# Side-chain replacements in an antibody Fv against a CheY-like protein

The target was a putative two-component response regulator receiver (CheY-like protein) from Bradyrhizobium.

Target sequence: MAGPMRANDRARILIVEDDPLIGFDLAVELEHAGFAVVGVAPSVAKALTLFEQHGCDLAILDVNLGRETSAPIASMLAAAHVPFIGVTGYLVDQCPPEFSAVPLLSKPFQTTRLVAELRRQLSTQS

Starting Fv, with heavy (H:) and light (L:) chains each numbered sequentially: VH: EVTLKESGPALVKPTQTLTLTCTFSGFSKTHPVRSFGWIRQPPGKALEWLANILYNDNKVYNPSLKNRLTISKDTSKNQVVLTMTNMDPVDTATYYCARILALSFSVWGQGTMVTVSS VL: DIQMTQSPSSLSASVGDRVTITCLASEDIYNMVAWYQQKPGKAPKLLIYAASSLQSGVPSRFSGSGSGTDYTLTISSLQPEDFATYYCQQGFKPPWTFGGGTKVEIK

The predicted pose of the binder on its target:
């Protein structure tokens, strides 16, 4: 049995979310839950930059980022075999096919549910 | 300043295995993500993607060549290696290694011409 | 696989002309297109990435535009050093694919 995760062994999470208040709140919640947030990207361009600077072990992708979708980030992460979770608006659920094989959470979602799903994704990586 | 240089044989006989080495330098210590690809170009023809090796050592291969290609990376030697089995005259091409940044090939080596003939 | 149909395959132009080269992707590639310049006997050189982002050191007369499946490289005022072959490439999903190339020749 592995011991508790040390601070330097925390799973590193990239958050892609165009609303800065939602992104910040989520980052704080994930840090409290024992994850290391490598960054919050409001756009595809920023997400590419953060990923290239830091990498990540998991990502949370808001499917829609205003005038664009996060589909390119989903495709990049799939090619790198980095797991990710999609989040989507409650009223409309037309997601690009890049999200068809990953967990999708409807907004609004409970942080406890998101954390449980992140931990499930990490456990299936072994 | 990132630089890349390909090395390997200029001439290979049909059925032999080609091994190409890409030596890289100039990466900043503050930029840990290092991803590379191989691309070839037959004389007078368009570019063809072969394989990528990503920063986390995950590998992606062109499915039209899937059973013939192996890519690896040795960061201690600053090298990326491509192996291609069962060479055929149609594989005659200039072979390039390149750095991947923003889903693009941002820096290219000079290329190495490989001729496959008996 | 995502096919990139590049047009024209060749064109003739004079120094100072505005040159437009197009690529049509077989499906949405979400602006994940790069443009390369290649001179004879030389490696390709990245000009534009992510549809419209200018690579460091590339002259501002080069620009990229487009969305969805339709993408364009524009040279606003052609210079003697711009006579080359140009390639588009989609980086959205494997296999990464290139257009067939556009040879730009002096008129």
């Amino acid at each position: 049995m592995a011991g508790p995760m040390r601070a330097n062994d925390r799973a590193r999470i990239l958050i892609v979310e165009d609303d800065p208040l939602i992104g910040f709140d989520l980052a704080v919640e994930l840090e409290h839950a024992g994850f290391a947030v490598v960054g919050v990207a409001p756009s595809v361009a920023k997400a590419l930059t953060l990923f290239e600077q830091h990498g990540c072990d998991l990502a949370i992708l808001d499917v829609n980022l205003g005038r664009e979708t996060s589909a390119p980030i989903a495709s990049m992460l799939a090619a790198a075999h980095v797991p990710f979770i999609g989040v989507t608006g409650y009223l409309v659920d037309q997601c690009p096919p890049e999200f068809s094989a990953v967990p999708l959470l409807s907004k609004p979602f409970q942080t406890t549910r998101l954390v449980a799903e992140l931990r499930r994704q990490l456990s299936t990586q072994s | 300043e990132v630089t890349l240089k390909e090395s390997g044989p200029a001439l290979v006989k049909p059925t032999q295995t080609l091994t190409l080495t890409c030596t890289f330098s100039g990466f900043s210590k503050t930029h840990p993500v290092r991803s590379f690809g191989w691309i070839r170009q037959p004389p007078g023809k368009a570019l063809e993607w072969l394989a990528n090796i990503l920063y986390n050592d995950n590998k992606v291969y062109n499915p039209s060549l899937k059973n013939r290609l192996t890519i690896s990376k040795d960061t201690s030697k600053n090298q990326v290696v491509l192996t291609m089995t069962n060479m055929d005259p149609v594989d005659t091409a200039t072979y390039y290694c390149a750095r991947i940044l923003a889903l693009s090939f941002s820096v290219w080596g000079q290329g190495t011409m490989v001729t496959v003939s008996s | 696989d995502i096919q990139m149909t590049q047009s024209p395959s060749s064109l003739s132009a004079s120094v100072g002309d505005r040159v437009t080269i197009t690529c049509l992707a077989s499906e949405d590639i979400y602006n994940m297109v790069a443009w390369y310049q290649q001179k004879p006997g030389k490696a390709p050189k990245l000009l534009i990435y992510a549809a419209s982002s200018l690579q460091s050191g590339v002259p501002s007369r080069f620009s990229g535009s487009g969305s969805g499946t339709d993408y364009t490289l524009t040279i606003s005022s052609l210079q003697p050093e711009d006579f080359a072959t140009y390639y588009c490439q989609q980086g959205f999903k494997p296999p990464w694919t290139f257009g067939g190339g556009t040879k730009v020749e002096i008129k």

All structures and effects on binding described here came from computation rather than experiment.

## CDR-H3 and CDR-L1 against the target helices

The first mutant, H:A102H, was predicted to bind far more tightly than the starting design. In CDR-H3, H:Ala102 had held target Glu52 only through a backbone hydrogen bond (target residues carry no prefix). Histidine hydrogen-bonded to Glu52 and also packed against it and Leu48. An imidazole ring offers both a flat face and polar nitrogens, which probably suited this partly nonpolar, partly acidic helix. The mutant became the baseline.

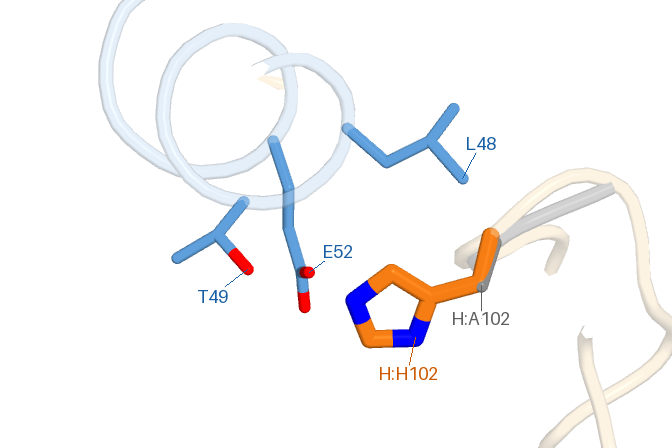
H:A102H beside target Leu48, Thr49 and Glu52, with the old side chain in gray, the new one in orange and target residues in blue. Here and below, any dashes link polar atoms that lie close in one sampled model; the text counts only contacts that most of the models share.

In CDR-L1, L:M32V was predicted to stabilize the complex further and was carried forward. Both side chains lay against Pro72, but valine is shorter and less flexible, so it may have made that contact at a lower entropic cost. Across the interface, H:Arg34 gained a hydrogen bond to the Gln53 backbone, while H:Val33 lost its packing against Glu52.

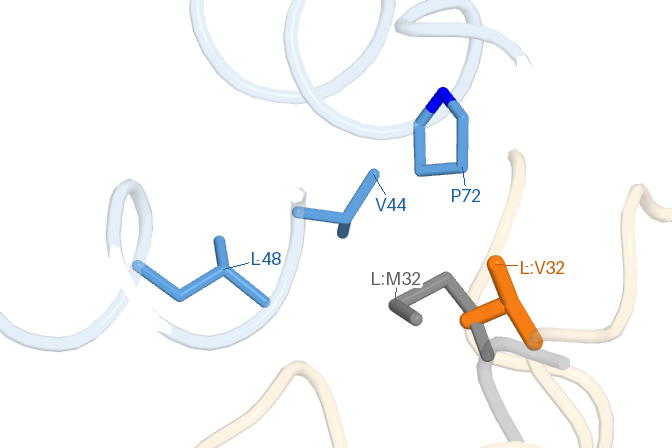
L:M32V with target Val44, Leu48 and Pro72.

## CDR-H1 and other loops around the site

H:P32K scored about level with the baseline and was not kept. Proline had rested against Gln53, whereas lysine formed a main-chain hydrogen bond with it. H:Val33 gained contacts with Phe51 and Glu52, and H:Arg34 lost its bond to Gln53, so CDR-H1 appeared to trade one arrangement for another of similar value.

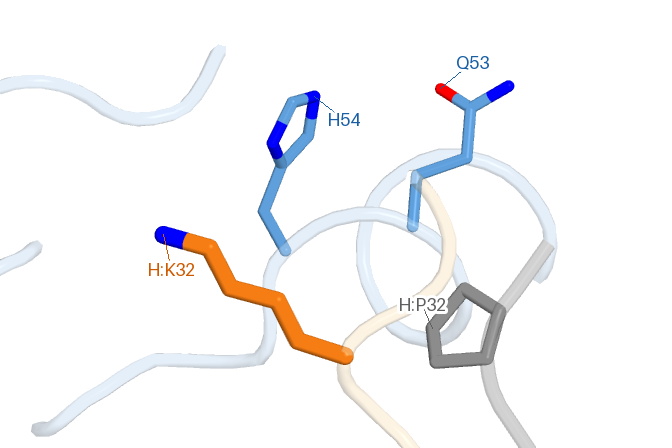
H:P32K near target Gln53 and His54, with the old binder laid onto the new pose.

The double mutant H:R34L with L:F92N was a far poorer predicted binder. It removed both the arginine bonded to Gln53 and the CDR-L3 ring that had covered Ala71, Pro72, Ser75 and Glu98. No reliable model of the complex emerged, so the new contacts were unknown. Loss of the aromatic packing was a plausible cause, although the two replacements could not be separated.

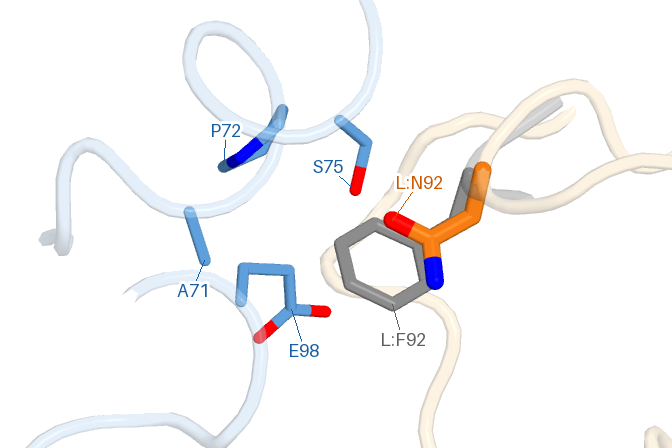
L:F92N with target Ala71, Pro72, Ser75 and Glu98.

In CDR-H2, H:N56R was predicted to destabilize the complex greatly. Asparagine had hydrogen-bonded to the backbone of Ala80, and arginine instead formed a salt bridge with Asp57 in a target loop. Such a pairing is ordinarily favorable, and the exchange of contacts did not by itself explain so large a penalty.

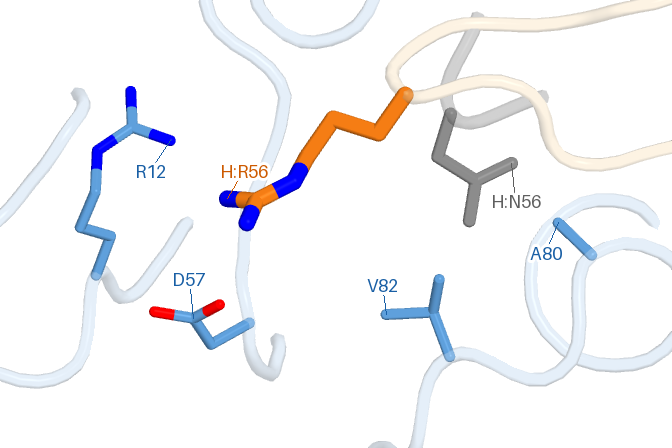
H:N56R among target Arg12, Asp57, Ala80 and Val82.

The H:S35K mutant was expected to be a much weaker binder. H:Ser35 had made no consistent contact with the target, and the lysine mutant could not be placed with confidence. A long, positively charged side chain may have disturbed the base of CDR-H1, but no contacts were available to support that reading.

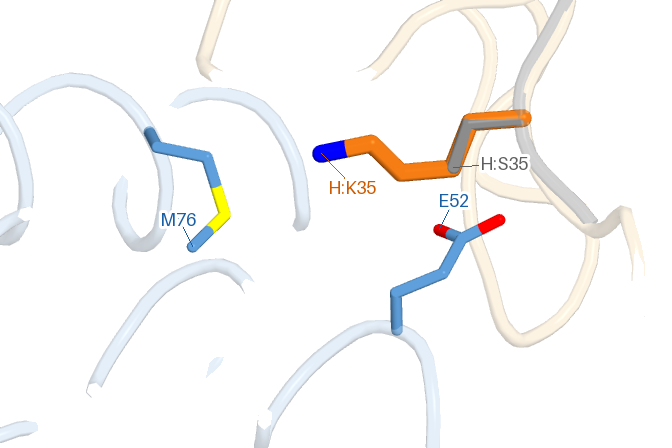
H:S35K near target Glu52 and Met76, with the mutant laid onto the earlier design's pose.

Combining H:R34H with H:L101H left predicted binding essentially unchanged, and the baseline was retained. H:His34 gave up the bond to Gln53 without finding another partner. H:His101 hydrogen-bonded to Glu52, against which leucine had packed, while H:Val33 regained contact with Glu52 and H:His102 reached Ala45. The replacements may each have been neutral or may have offset one another.

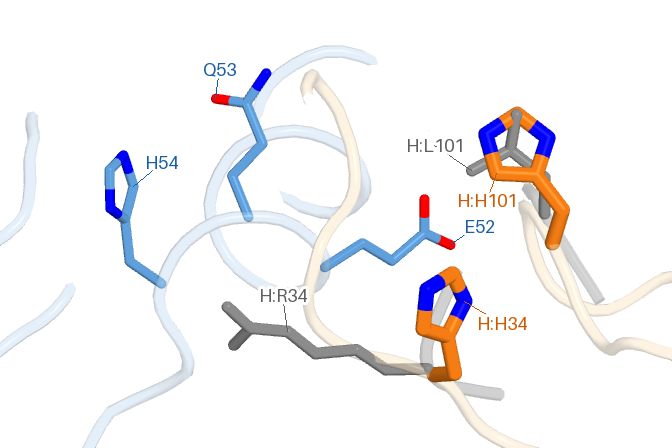
H:R34H and H:L101H with target Glu52, Gln53 and His54.

With H:V33D, the Fv was predicted to bind more weakly. Neither the baseline valine nor the aspartate engaged the target steadily, but neighboring H:Arg34 lost its bond to the Gln53 backbone. The effect was probably indirect, perhaps because a carboxylate unsettled a loop lying near the acidic Glu52.

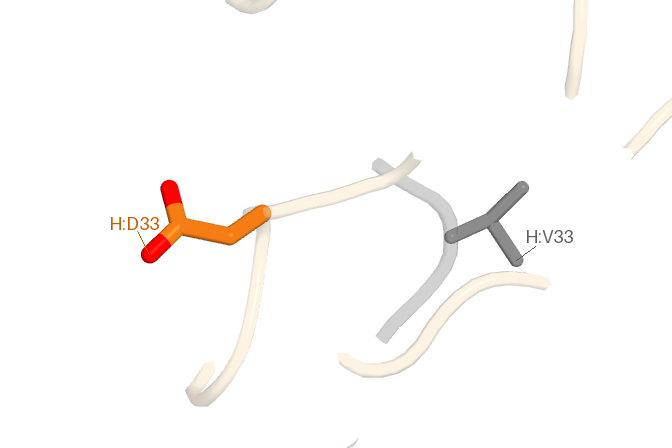
H:V33D with the old binder laid onto the new pose and no target residue close enough to be drawn.

## The Leu48–Met76 surface and CDR-H2

H:L103S scored far below the baseline. H:Leu103 had packed against Leu48 and Met76, spanning two target helices. Serine only grazed these residues and Glu52, and H:His102 also lost its packing against Leu48. A small polar side chain presumably left this hydrophobic surface poorly covered.

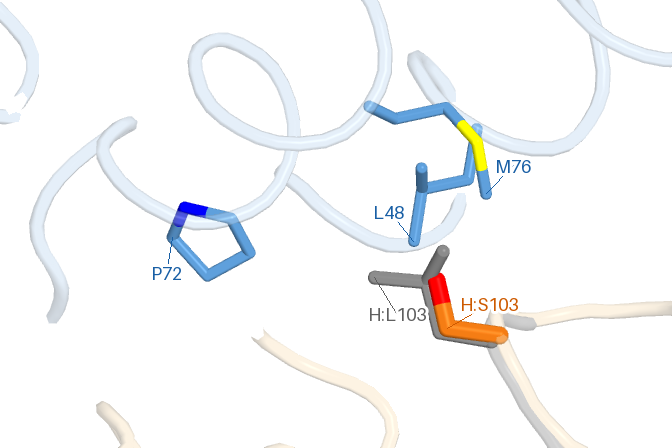
H:L103S facing target Leu48, Pro72 and Met76.

The pair H:L54I and H:N56R gave a better predicted binder, and both replacements entered the baseline. H:Leu54 had packed against Ala80, and isoleucine extended this contact to Ala79. H:Arg56 again exchanged the bond to Ala80 for a salt bridge with Asp57, although it lay near the like charge of Arg12. H:Val33 gained packing against Phe51 and Glu52 and a main-chain hydrogen bond with the latter, while H:Arg34 released Gln53.

This mutant differed from the unfavorable H:N56R single mutant only at H:54, so isoleucine made the difference when arginine was present. Its branching may have seated CDR-H2 in a way that accommodated the longer neighbor. Whether arginine added anything remained open, because H:L54I was never tested alone.

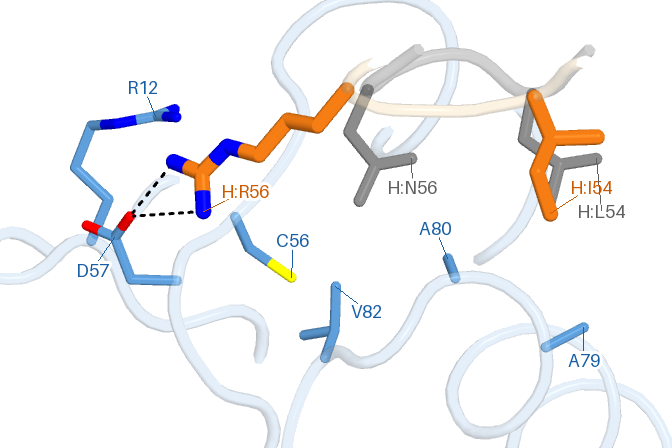
H:L54I and H:N56R with target Arg12, Cys56, Asp57, Ala79, Ala80 and Val82.

H:N58P was predicted to destabilize the complex relative to this new baseline. Proline preserved the packing against Ala80 and His81 but, having no hydrogen-bond donor, did not reproduce the bonds that asparagine had made to the Ala80 backbone and to His81. Their loss was the likeliest cause. CDR-H1 also shifted, with H:Arg34 taking over from H:Val33 at Glu52.

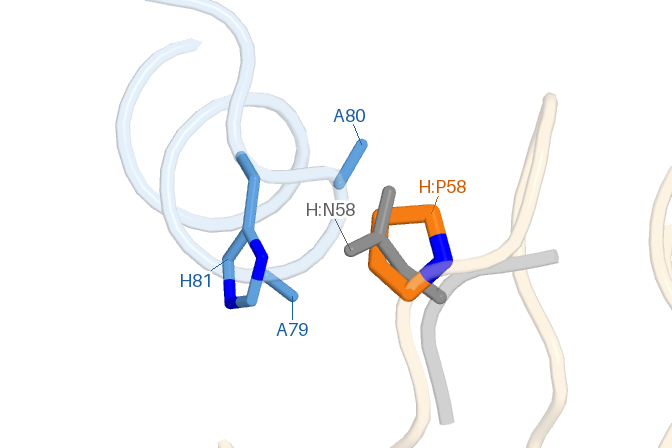
H:N58P beside target Ala79, Ala80 and His81.

Much weaker binding was predicted for H:L103F. Phenylalanine kept the contacts of leucine with Leu48 and Met76 and added Pro72. However, H:His102 lost a hydrogen bond it had made to Thr49 in the baseline, and H:Asn58 no longer packed against His81. The bulkier ring may have displaced other parts of the interface, suggesting that shape mattered here as well as hydrophobicity.

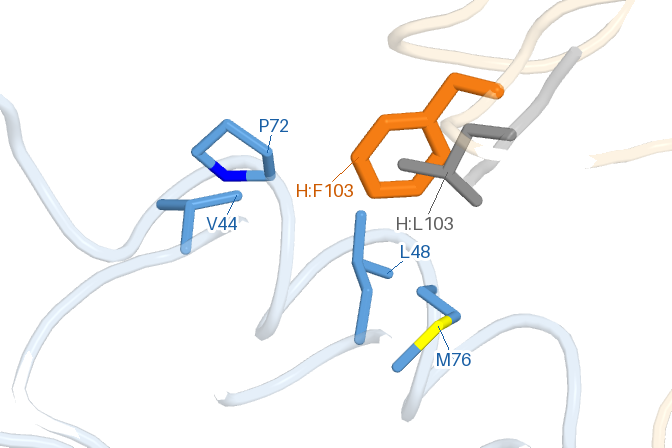
H:L103F with target Val44, Leu48, Pro72 and Met76.

## The Glu52 region and the CDR3 loops

The conservative replacement H:V33I made little difference to predicted binding and was not adopted. Isoleucine still packed against Glu52 but lacked the main-chain bond and the Phe51 contact made by valine. H:Tyr55 also lost a hydrogen bond to Arg12. These particular contacts therefore seemed to be dispensable.

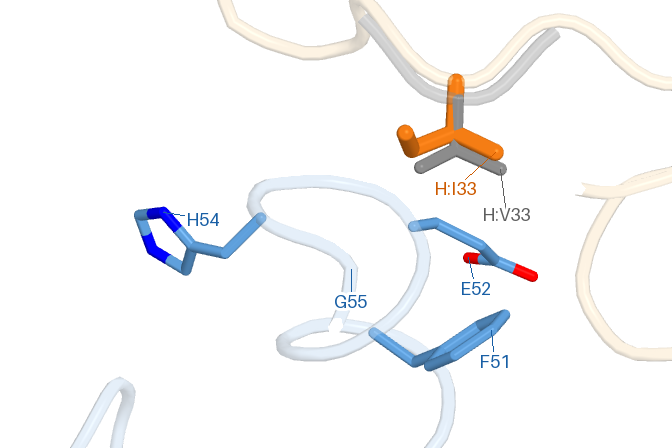
H:V33I near target Phe51, Glu52, His54 and Gly55.

A mutant carrying H:H31N and H:S35E scored about the same as the baseline, which stayed in place. H:His31 had only brushed Glu52 and Gln53, and asparagine made no lasting contact. H:Glu35, unlike serine, came just within reach of Phe51. H:Val33 lost its contacts as H:Arg34 bonded to the Glu52 backbone. Since glutamate was tolerated in this pair, the earlier result with lysine was unlikely to reflect a strict need for a small residue at H:35.

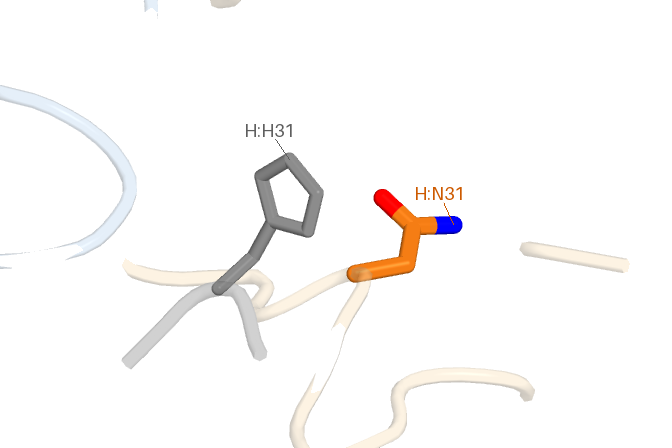
H:H31N with the old binder laid onto the new pose and no target residue near enough to be shown.

Together, H:L101N and L:K93Q were predicted to destabilize the complex severely. H:Leu101 had packed against Glu52, which asparagine scarcely reached, and H:Val33 lost its hold on Phe51 and Glu52. At L:93, lysine and glutamine alike made only glancing contact with Ser75 and Glu98. The visible losses thus centered on Glu52, but removing a positive charge near Glu98 could also have mattered, and neither replacement was tested alone.

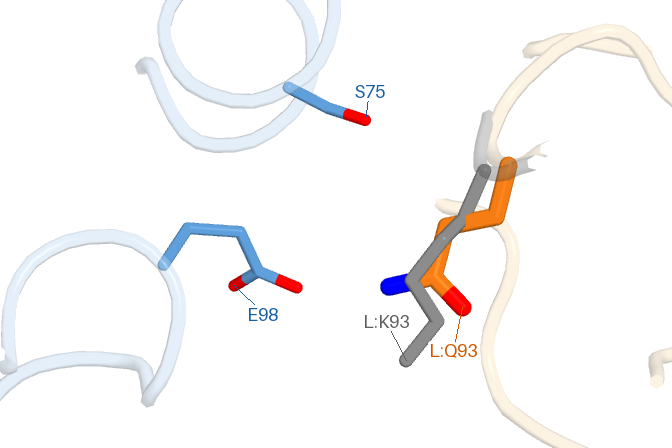
L:K93Q beside target Ser75 and Glu98.

H:L103R produced a far poorer predicted binder. Whereas leucine had sat against Leu48 and Met76, the arginine mutant had no dependable binding pose. Burying a long, charged side chain on that surface would probably have been costly. Taken with serine and phenylalanine, this result pointed to a preference for a medium-sized aliphatic residue.

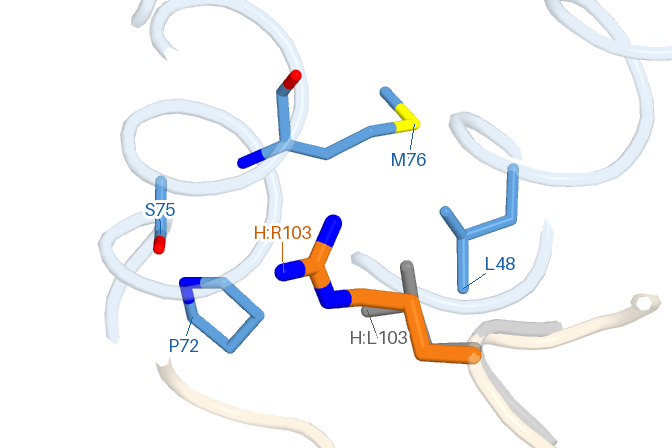
H:L103R near target Leu48, Pro72, Ser75 and Met76, with the mutant laid onto the earlier design's pose.

The L:F92V mutant was expected to be a much weaker binder than the baseline. Phenylalanine had covered Ala71, Pro72, Ser75 and Glu98 and had bonded through its backbone to Ser75. Valine packed against Leu48 instead, and H:Pro32, H:Val33 and H:Tyr55 lost contacts with Gln53, Phe51 and Arg12, respectively. Such widespread changes suggested that the ring helped to orient the whole Fv, consistent with the earlier double mutant containing L:F92N.

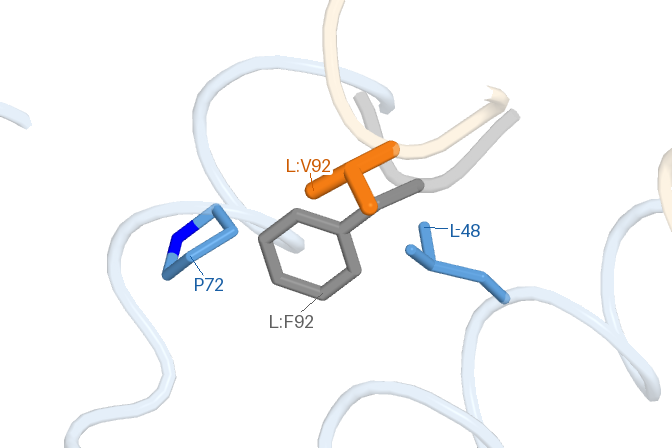
L:F92V near target Leu48 and Pro72, with the old binder laid onto the new pose.

## The interface as a whole

The best design combined H:A102H, L:M32V, H:L54I and H:N56R. It was predicted to bind far more tightly than the starting Fv, and its interface was modelled with confidence.

Final sequence: VH: EVTLKESGPALVKPTQTLTLTCTFSGFSKTHPVRSFGWIRQPPGKALEWLANIIYRDNKVYNPSLKNRLTISKDTSKNQVVLTMTNMDPVDTATYYCARILHLSFSVWGQGTMVTVSS VL: DIQMTQSPSSLSASVGDRVTITCLASEDIYNVVAWYQQKPGKAPKLLIYAASSLQSGVPSRFSGSGSGTDYTLTISSLQPEDFATYYCQQGFKPPWTFGGGTKVEIK

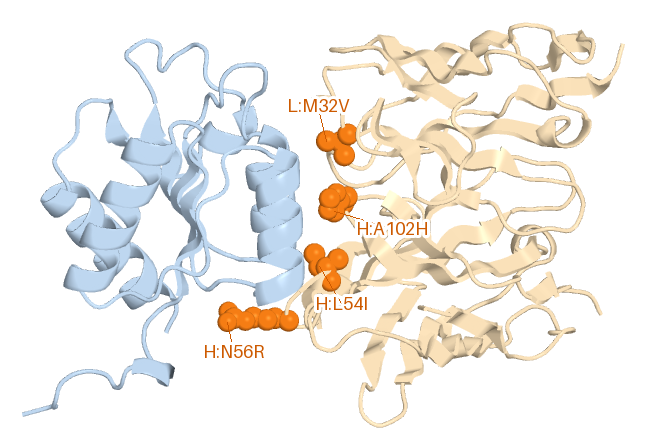
The whole final complex, with the target in pale blue, the binder in pale orange and side chains that differ from the start as orange spheres.

The predictions favored well-fitted nonpolar side chains against the target helices: leucine at H:103 on Leu48 and Met76, an aromatic ring at L:92 over Ala71, Pro72, Ser75 and Glu98, and a compact valine at L:32 sharing Pro72 with L:Tyr30. At H:102 they strongly preferred histidine to alanine, with packing on Leu48 and hydrogen bonds to Thr49 and Glu52. Beside it, H:101 appeared to need a side chain able to reach Glu52, as leucine and histidine did.

In CDR-H2, the favored arrangement placed isoleucine at H:54 against Ala79 and Ala80 and a hydrogen-bonding asparagine at H:58 against Ala80 and His81. H:Tyr55, which was never varied, lay across Phe51, Gly55, Ala80 and Val82. Arginine at H:56, paired with Asp57, was favored only alongside H:Ile54.

CDR-H1 tolerated several contact patterns, but the predictions weighed against aspartate at H:33 and lysine at H:35. They also disfavored proline at H:58, loss of the ring at L:92, and small polar, aromatic or positively charged replacements for H:Leu103.